The target is a DUF1488 family protein from Noviherbaspirillum, possibly one domain of it.

Target sequence: MGKIVLEPGLTEQGVRFSVEVDAVERECLILKSALAHLCKLQGFTMDFMNTYRACEARIHSVARRLAAAGNQDTPLVLSTACFN

Starting binder sequence: SNQKRLATLEVDLTLKDGTKATAHAVIVRSKGKIIFFISLNLKENGDILGIVVFEMDKKGKVSIKYFMEGKYEKYKKVFEKVLKKALEVIKEIQ

Predicted starting complex, target first:
Amino acid sequence: MGKIVLEPGLTEQGVRFSVEVDAVERECLILKSALAHLCKLQGFTMDFMNTYRACEARIHSVARRLAAAGNQDTPLVLSTACFN
Amino acid sequence: SNQKRLATLEVDLTLKDGTKATAHAVIVRSKGKIIFFISLNLKENGDILGIVVFEMDKKGKVSIKYFMEGKYEKYKKVFEKVLKKALEVIKEIQ
């Protein structure tokens, strides 16, 4: 079984990244709308990539929980609904 | 924005009030500068307790680029400790 190591990157839809779940790398995408929502929740005024970096630990925690709950999508998409 | 990740580090902590937390630092190179994204997260559920962003210029001068008002002041010693560790990490890479 091969591992995918993805350097996080900004795309037109949001930030692509990967997380390791049970020794398997999962390809993920956090949407621009979700990043904007995080900015609003945390009181940030930063661009999308900087928002991703600042919130990376939280974003990865949410992605891992979704994967553990059975989400099999590729990429695993994190929408606004994934954050309070 | 083209950011190249140089390193990450994670530090588990018990805060003064007994709260279990984790500090995460992501260190990137961007536009000839080094940027330190540091978050303090509740270990229980990952909630953000505070965030600070430091920037180091080409001469090695470190300044605050961004911070969560109130939260940075509350956890200042923690953030400074994590920054010190992060600076040692990038020296080892160089």

Every structure here is computed, and every verdict on binding is inferred from those models; nothing has been measured.

With the starting design as the template, what happens with proline in place of His24 and histidine in place of Phe37? The pair is predicted to be strongly deleterious, so the template stays as it is. Both binder residues sit in strands, where His24 lies against the target's Ala57 and Phe37 packs against its Asn50, Arg53 and Ala54. The mutated complex no longer settles into a pose that can be trusted, so there are no new contacts to read. Proline fits poorly in a strand, which may contribute, but the two mutations are not separated.

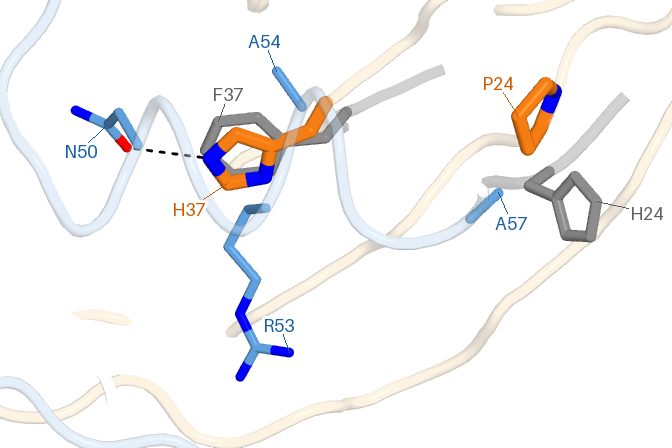
Binder mutations Phe37 to His and His24 to Pro, with the old side chains in gray, the new ones in orange and the target's Asn50, Arg53, Ala54 and Ala57 in blue. Throughout, dashed lines are the polar contacts of just the one model drawn; a bond that most other predictions lack is treated as absent in the text.

What does tryptophan in place of Gln3, in a loop near the binder's start, do? It is predicted to bind better, and it becomes the new template. Gln3 hydrogen-bonds to the target's Asn50 and Arg53; Trp3 instead lies against Arg53. Elsewhere, the binder's His24 gains a hydrogen bond to the target's Glu56, and the binder's Arg5 no longer crowds the like-charged Arg53, although Val28 loses its packing there. A likely reason is that the large aromatic ring offers Arg53 more surface than glutamine does.

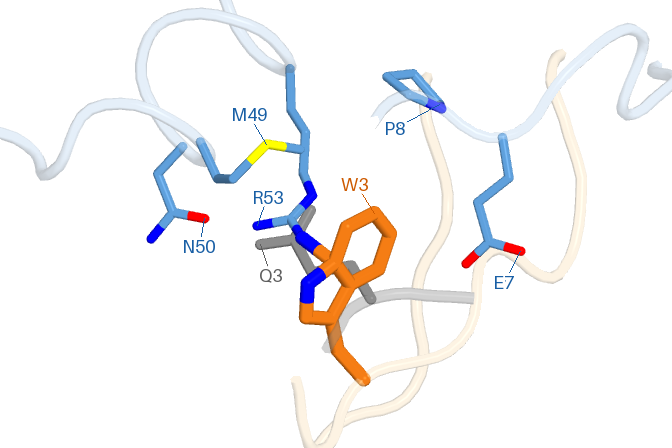
Binder mutation Gln3 to Trp, near the target's Glu7, Pro8, Met49, Asn50 and Arg53.

How does the template respond to proline in place of Met68 together with lysine in place of Glu69, two neighbours in a loop? The double mutant ranks higher and is carried forward. Met68 packs against the target's Gln42, while Pro68 packs against Phe44. Residue 69 has no steady contact with the target before or after. Nearby, the binder's Tyr66 side chain gains hydrogen bonds to the backbone of the target's Gly43 and Phe44, and Lys71 gains one to Gln42. These new polar contacts probably help, but the step cannot say which mutation brings them.

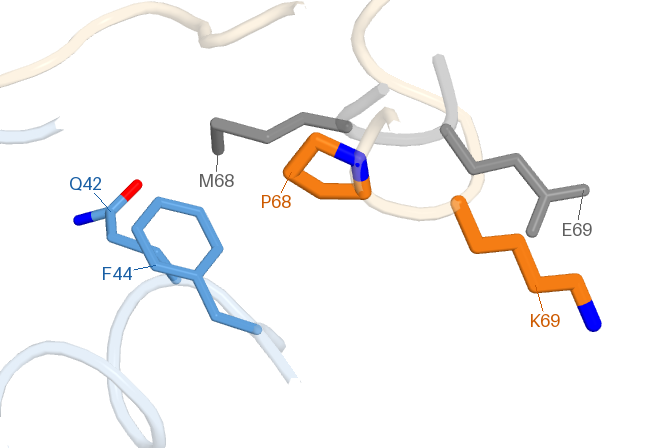
Binder mutations Met68 to Pro and Glu69 to Lys, near the target's Gln42 and Phe44.

Can asparagine stand in place of Phe37 while alanine takes the place of Pro68? Predicted affinity decreases sharply, and the template is kept. Phe37 packs against the target's Asn50, Arg53 and Ala54, and Pro68 against Phe44. The model offers no reliable placement for the new pair. Asparagine is smaller and more polar than phenylalanine, so lost packing at position 37 is a reasonable suspect, though alanine at 68 could share the blame.

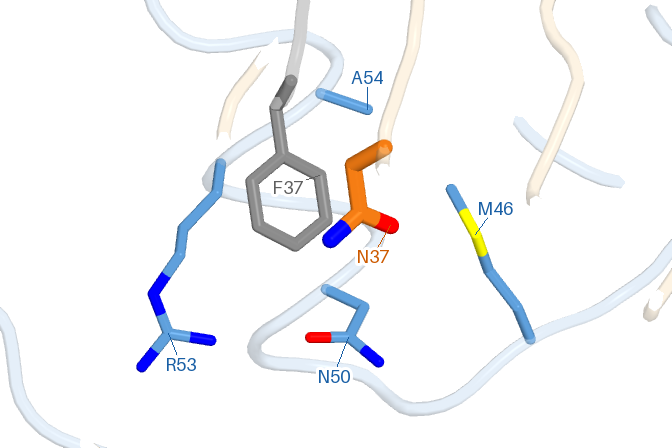
Binder mutation Phe37 to Asn, near the target's Met46, Asn50, Arg53 and Ala54.

What follows from serine in place of Asn41, in a strand, and arginine in place of Lys71, in the helix? By the score this version is far inferior, so it is set aside. Asn41 makes only light contact with the target's Ala57 and Arg58, and Lys71 hydrogen-bonds to Gln42. With both mutations, the predicted complex loses its dependable pose. The contacts do not explain so large a drop, especially as arginine keeps lysine's positive charge.

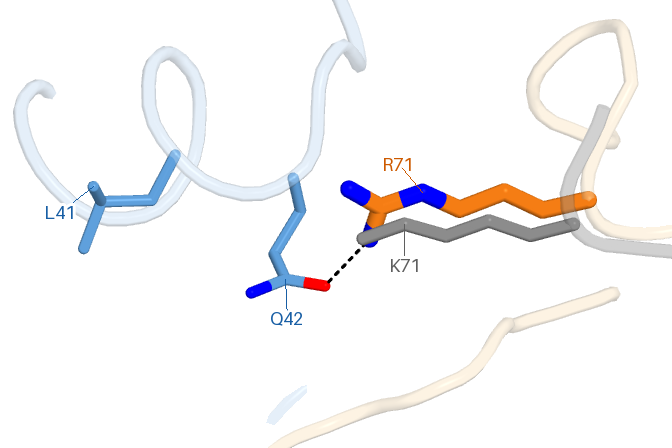
Binder mutation Lys71 to Arg, near the target's Leu41 and Gln42.

What if glutamate goes in place of Trp3 and valine in place of Ala86? This combination is predicted to be beneficial and becomes the template. Trp3 packs against the target's Asn50 and Arg53; Glu3 forms a salt bridge with Arg53. Residue 86, in the helix, touches nothing steadily in either version. The binder's Val28 also gains packing on Arg53, and its Tyr66 side chain gains a hydrogen bond to the backbone of Thr45. Opposite charges meeting at Arg53 probably help, although a contribution from Val86 is not ruled out.

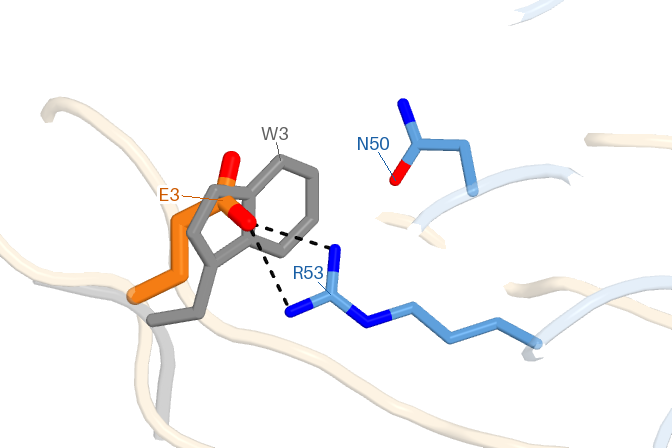
Binder mutation Trp3 to Glu, near the target's Asn50 and Arg53.

Is there room for tyrosine in place of Ile51, in a strand? The mutant is predicted to bind far worse, and the template holds. Ile51 packs against the target's Gln42, Phe44 and Ala54. Tyr51 actually reaches more residues, packing against Phe44, Met46, Asn50, Arg53 and Ala54 and hydrogen-bonding to Asn50, but the whole pose shifts. The binder's His24 then loses its contacts with Glu56, Val26 leaves Arg53, and Arg5 again sits close to the like-charged Arg53. The bulkier side chain probably pushes the binder out of its better placement.

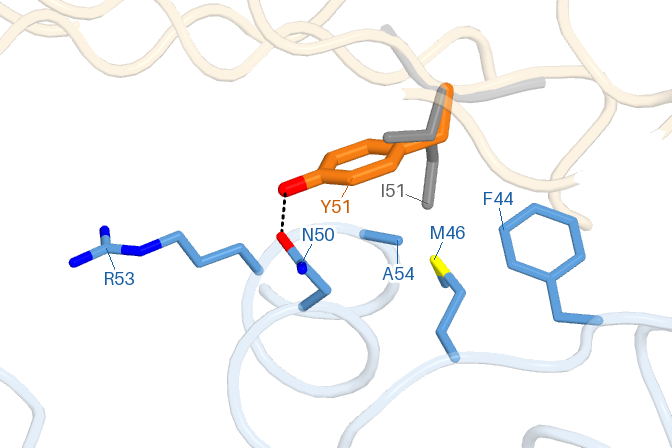
Binder mutation Ile51 to Tyr, with the old binder laid onto the new pose, near the target's Phe44, Met46, Asn50, Arg53 and Ala54.

How does proline in place of His24 fare alongside valine in place of Ile48? The pair ranks far lower, leaving the template unchanged. His24 hydrogen-bonds to the target's Glu56 and packs against Glu56 and Ala57, while Ile48, in a loop, packs against Gln42, Cys55 and Arg58. No trustworthy pose emerges for the mutant. Proline cannot offer the polar side chain that histidine presents to Glu56, but the smaller valine changes at the same time, so the cause stays open.

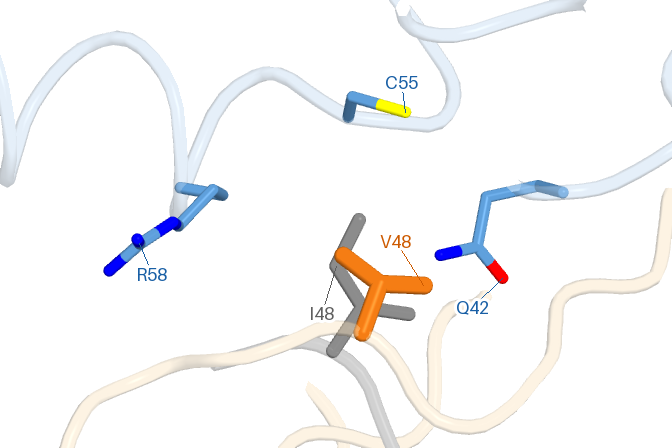
Binder mutation Ile48 to Val, near the target's Gln42, Cys55 and Arg58.

What do tyrosine in place of Phe37 and glutamate in place of Asp47 do together? They are predicted to be deleterious, and the template remains. Tyr37 keeps all of phenylalanine's packing on the target's Asn50, Arg53 and Ala54, and adds a hydrogen bond to Asn50. In the loop, however, Asp47 forms a salt bridge with Arg58, and Glu47 makes only slight contact with it. The lost salt bridge is the likelier reason, even though glutamate carries the same charge on a longer side chain.

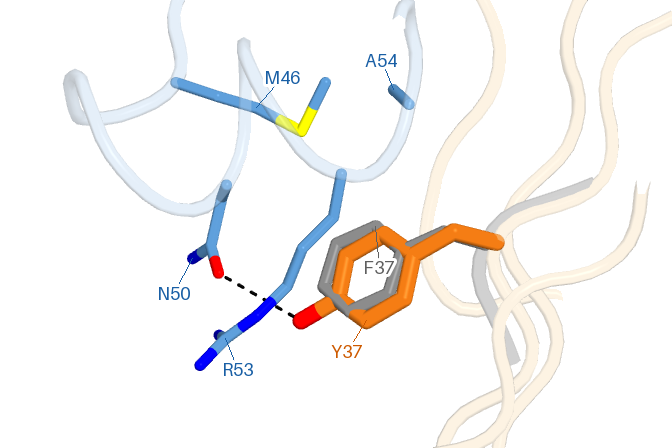
Binder mutation Phe37 to Tyr, near the target's Met46, Asn50, Arg53 and Ala54.

Suppose tyrosine sits in place of Ser39 and histidine in place of Asn41, both in the same strand: how does the binder rank? Much lower than the template, which is retained. Ser39 lightly touches the target's Ala54 and Ala57, and Asn41 lightly touches Ala57 and Arg58. The mutant gives no pose worth interpreting. Both new side chains are larger, so crowding against this part of the target is plausible, but neither mutation is tested alone here.

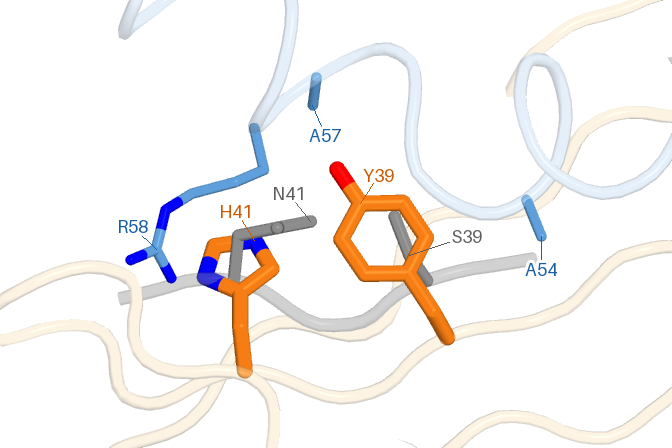
Binder mutations Ser39 to Tyr and Asn41 to His, near the target's Ala54, Ala57 and Arg58.

What does isoleucine in place of His24 do as a lone mutation? Predicted affinity decreases greatly, so the template stands. His24 hydrogen-bonds to the target's Glu56 and packs against Glu56 and Ala57; Ile24 keeps only the packing on Ala57. The binder's Val26 also loses Arg53, and the backbone of Asn45 loses its hydrogen bond to Ser61. An oily side chain cannot answer the charged Glu56, which probably accounts for much of the loss.

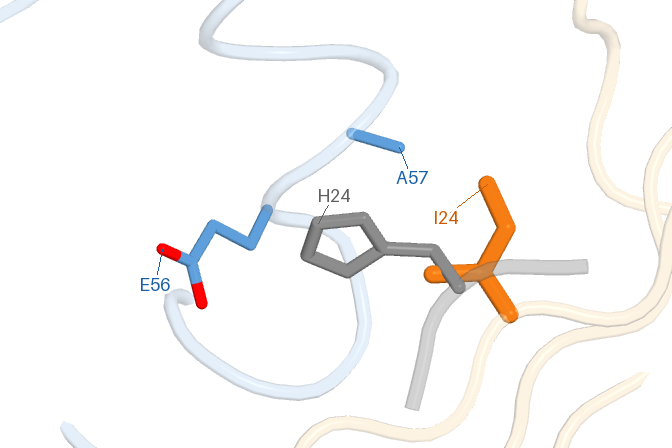
Binder mutation His24 to Ile, near the target's Glu56 and Ala57.

How well does the template take isoleucine in place of Phe37 plus aspartate in place of Asn45? The result is far inferior by the score and is not carried forward. Ile37 still packs against the target's Arg53 and Ala54 but loses Asn50. In the loop, the backbone at position 45 keeps its hydrogen bonds to Arg58 and Ser61 but drops the one to Arg65. The binder's Asp47 also loses its salt bridge with Arg58, and Val26 its packing on Glu56. The loss of the flat aromatic ring may matter, but the mutations are not separated.

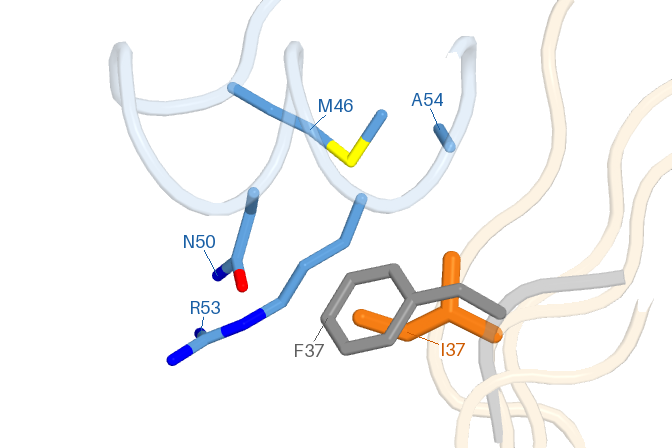
Binder mutation Phe37 to Ile, near the target's Met46, Asn50, Arg53 and Ala54.

Does isoleucine in place of Tyr66, in a strand, change anything? It is predicted to be neutral, and the template is kept. Tyr66 packs against the target's Phe44, and its side chain hydrogen-bonds to the backbone of Gly43 and Thr45. Ile66 gives up those hydrogen bonds and packs against Met46 instead. Greasy contact with Met46 may offset the lost polar contacts.

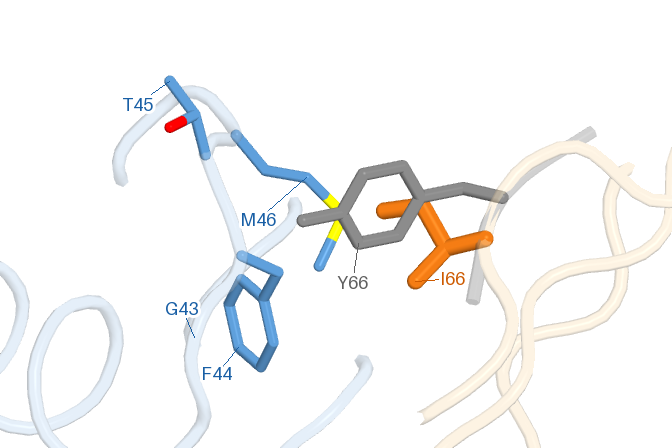
Binder mutation Tyr66 to Ile, near the target's Gly43, Phe44, Thr45 and Met46.

What happens with leucine in place of Arg5 and glutamine in place of Tyr66? The double mutant is predicted to bind worse, and the template stays. Arg5, in a strand, forms a salt bridge with the target's Glu56; Leu5 only grazes Arg53. Gln66 still packs against Phe44 and Thr45 and hydrogen-bonds to the backbone of Thr45. The binder's His24 loses its packing on Glu56, and Val28 its packing on Arg53. Uncharged leucine cannot replace the salt bridge, which probably weighs most, though the pair is tested only together.

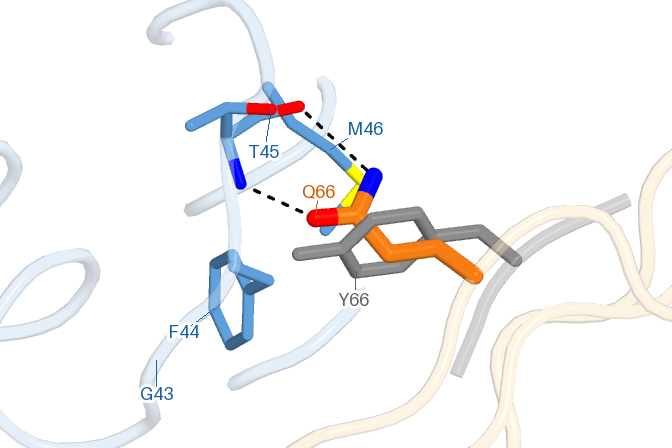
Binder mutation Tyr66 to Gln, near the target's Gly43, Phe44, Thr45 and Met46.

How do serine in place of Asn45 and tyrosine in place of Val53 perform? They rank lower, so the template does not change. The backbone at position 45 keeps its hydrogen bonds to the target's Arg58, Ser61 and Arg65 with either side chain. In a strand, Val53 packs against Met46, whereas Tyr53 hardly meets it. The binder's His24 also loses packing on Glu56, and Tyr66 its hydrogen bond to the backbone of Thr45. The larger, more polar tyrosine may suit the spot beside Met46 poorly.

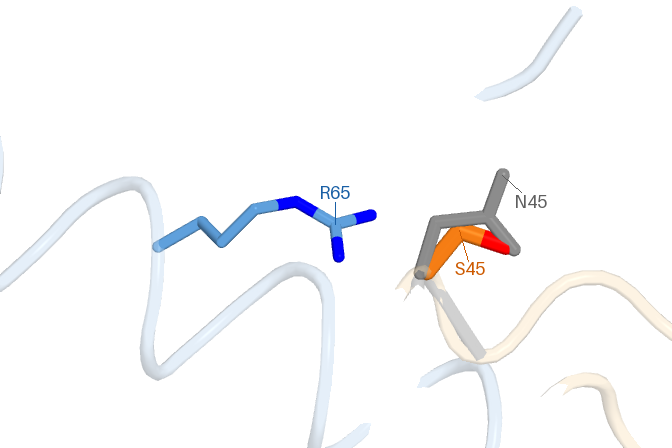
Binder mutation Asn45 to Ser, near the target's Arg65.

What comes of tryptophan in place of Glu3 and tyrosine in place of Asn45? Together they are predicted to be strongly deleterious, and the template holds. Glu3's salt bridge with the target's Arg53 gives way to packing by Trp3. The backbone at position 45 keeps its hydrogen bond to Arg58 but loses those to Ser61 and Arg65. The binder's Val26 and Val28 both lose Arg53, and His24 loses packing on Glu56. Losing the opposite charge at Arg53 probably hurts, but bulky Tyr45 may contribute too.

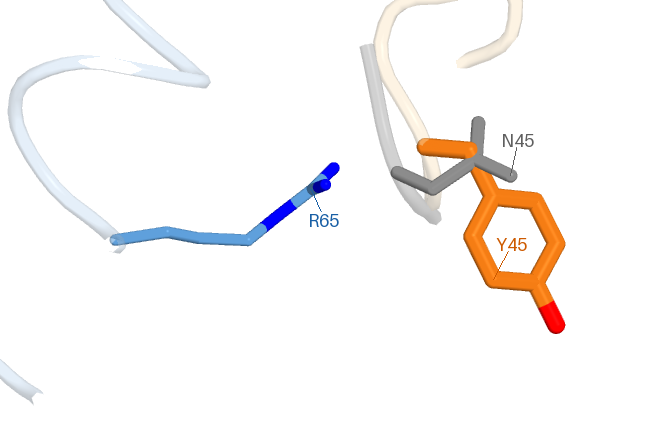
Binder mutation Asn45 to Tyr, near the target's Arg65.

What is the effect of glutamate in place of Asn41 with valine in place of Ile48? The mutant is predicted to bind far worse and is dropped. Asn41 lightly touches the target's Ala57 and Arg58, and Ile48 packs against Gln42, Cys55 and Arg58. The new complex has no dependable pose. Valine is smaller than isoleucine and may fill this site less well, but the contacts cannot settle which mutation does the damage.

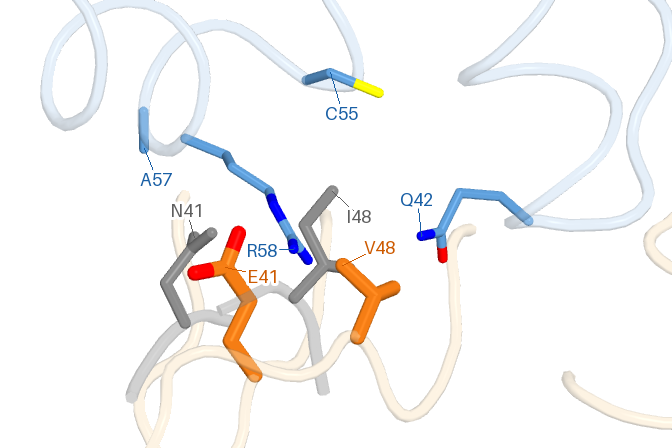
Binder mutations Ile48 to Val and Asn41 to Glu, near the target's Gln42, Cys55, Ala57 and Arg58.

Can the strands accept alanine in place of Val26 and isoleucine in place of Phe37? This version ranks far below the template, which remains. Val26 packs against the target's Arg53 and Glu56; Ala26 keeps only Arg53. Ile37 retains contact with Asn50, Arg53 and Ala54, and the binder's Ser39 side chain gains a hydrogen bond to the backbone of Ala54. The listed contacts change little for so large a drop; smaller side chains may simply pack less fully.

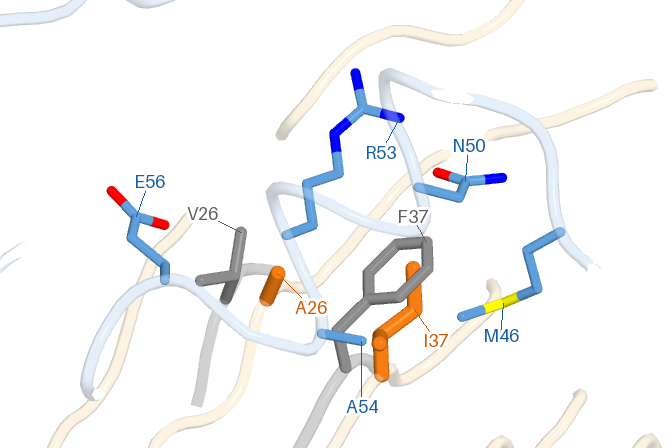
Binder mutations Phe37 to Ile and Val26 to Ala, near the target's Met46, Asn50, Arg53, Ala54 and Glu56.

And glycine in place of Arg5, on its own? Predicted affinity decreases greatly, and the template is unchanged. Arg5 forms a salt bridge with the target's Glu56. Gly5 has no side chain to do so, and is left with a backbone hydrogen bond to the target's Glu7. The missing positive charge is the likely reason.

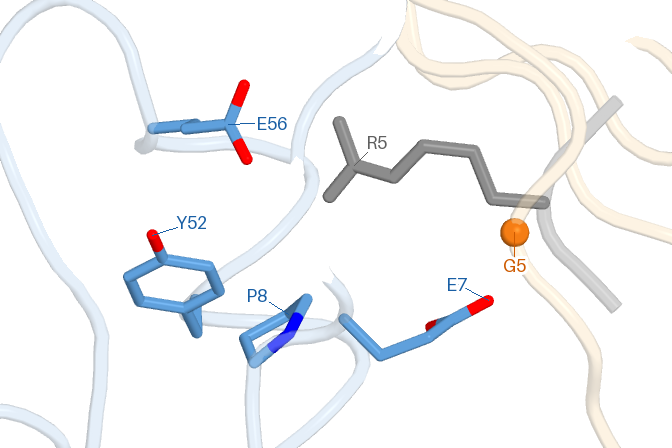
Binder mutation Arg5 to Gly, near the target's Glu7, Pro8, Tyr52 and Glu56.

The best design is therefore the template that carries Glu3, Pro68, Lys69 and Val86. It ranks far above the starting design, and its interface is modelled with confidence.

Final binder sequence: SNEKRLATLEVDLTLKDGTKATAHAVIVRSKGKIIFFISLNLKENGDILGIVVFEMDKKGKVSIKYFPKGKYEKYKKVFEKVLKKVLEVIKEIQ

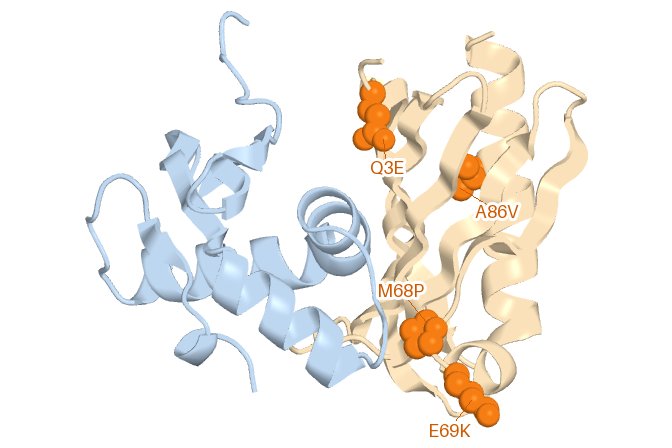
The whole final complex, with the target in pale blue, the binder in pale orange and the side chains that differ from the start as orange spheres.

What does this target want from a binder? The predictions favor matching its charges first. Arg5 facing the target's Glu56 is well supported, since glycine alone is costly. Glu3 facing Arg53 and Asp47 facing Arg58 look favorable too, though their evidence comes from paired mutations. His24 should stay: isoleucine alone loses the polar contact with Glu56, and both proline pairs fail.

Between these charges, the predictions favor side chains that fill the surface without crowding it. Phe37 outranks every substitute tried, with tyrosine the mildest loss, but always alongside another mutation. Ile51 should not grow into tyrosine. Keeping Ile48, Val26 and Val53 is sensible, again on paired evidence. Ser39 and Asn41 are best left alone, as every pair that alters them ranks far lower. At position 45 the backbone makes the contacts, yet each pair that changes Asn45 loses ground.

Position 66 is more forgiving, as tyrosine and isoleucine score about the same. Pro68 arrives in a favorable pair and is worth keeping. Above all, avoid removing a charge that faces its opposite, placing proline at position 24, or judging a mutation by its number of contacts: Tyr51 gains several and still ranks far lower.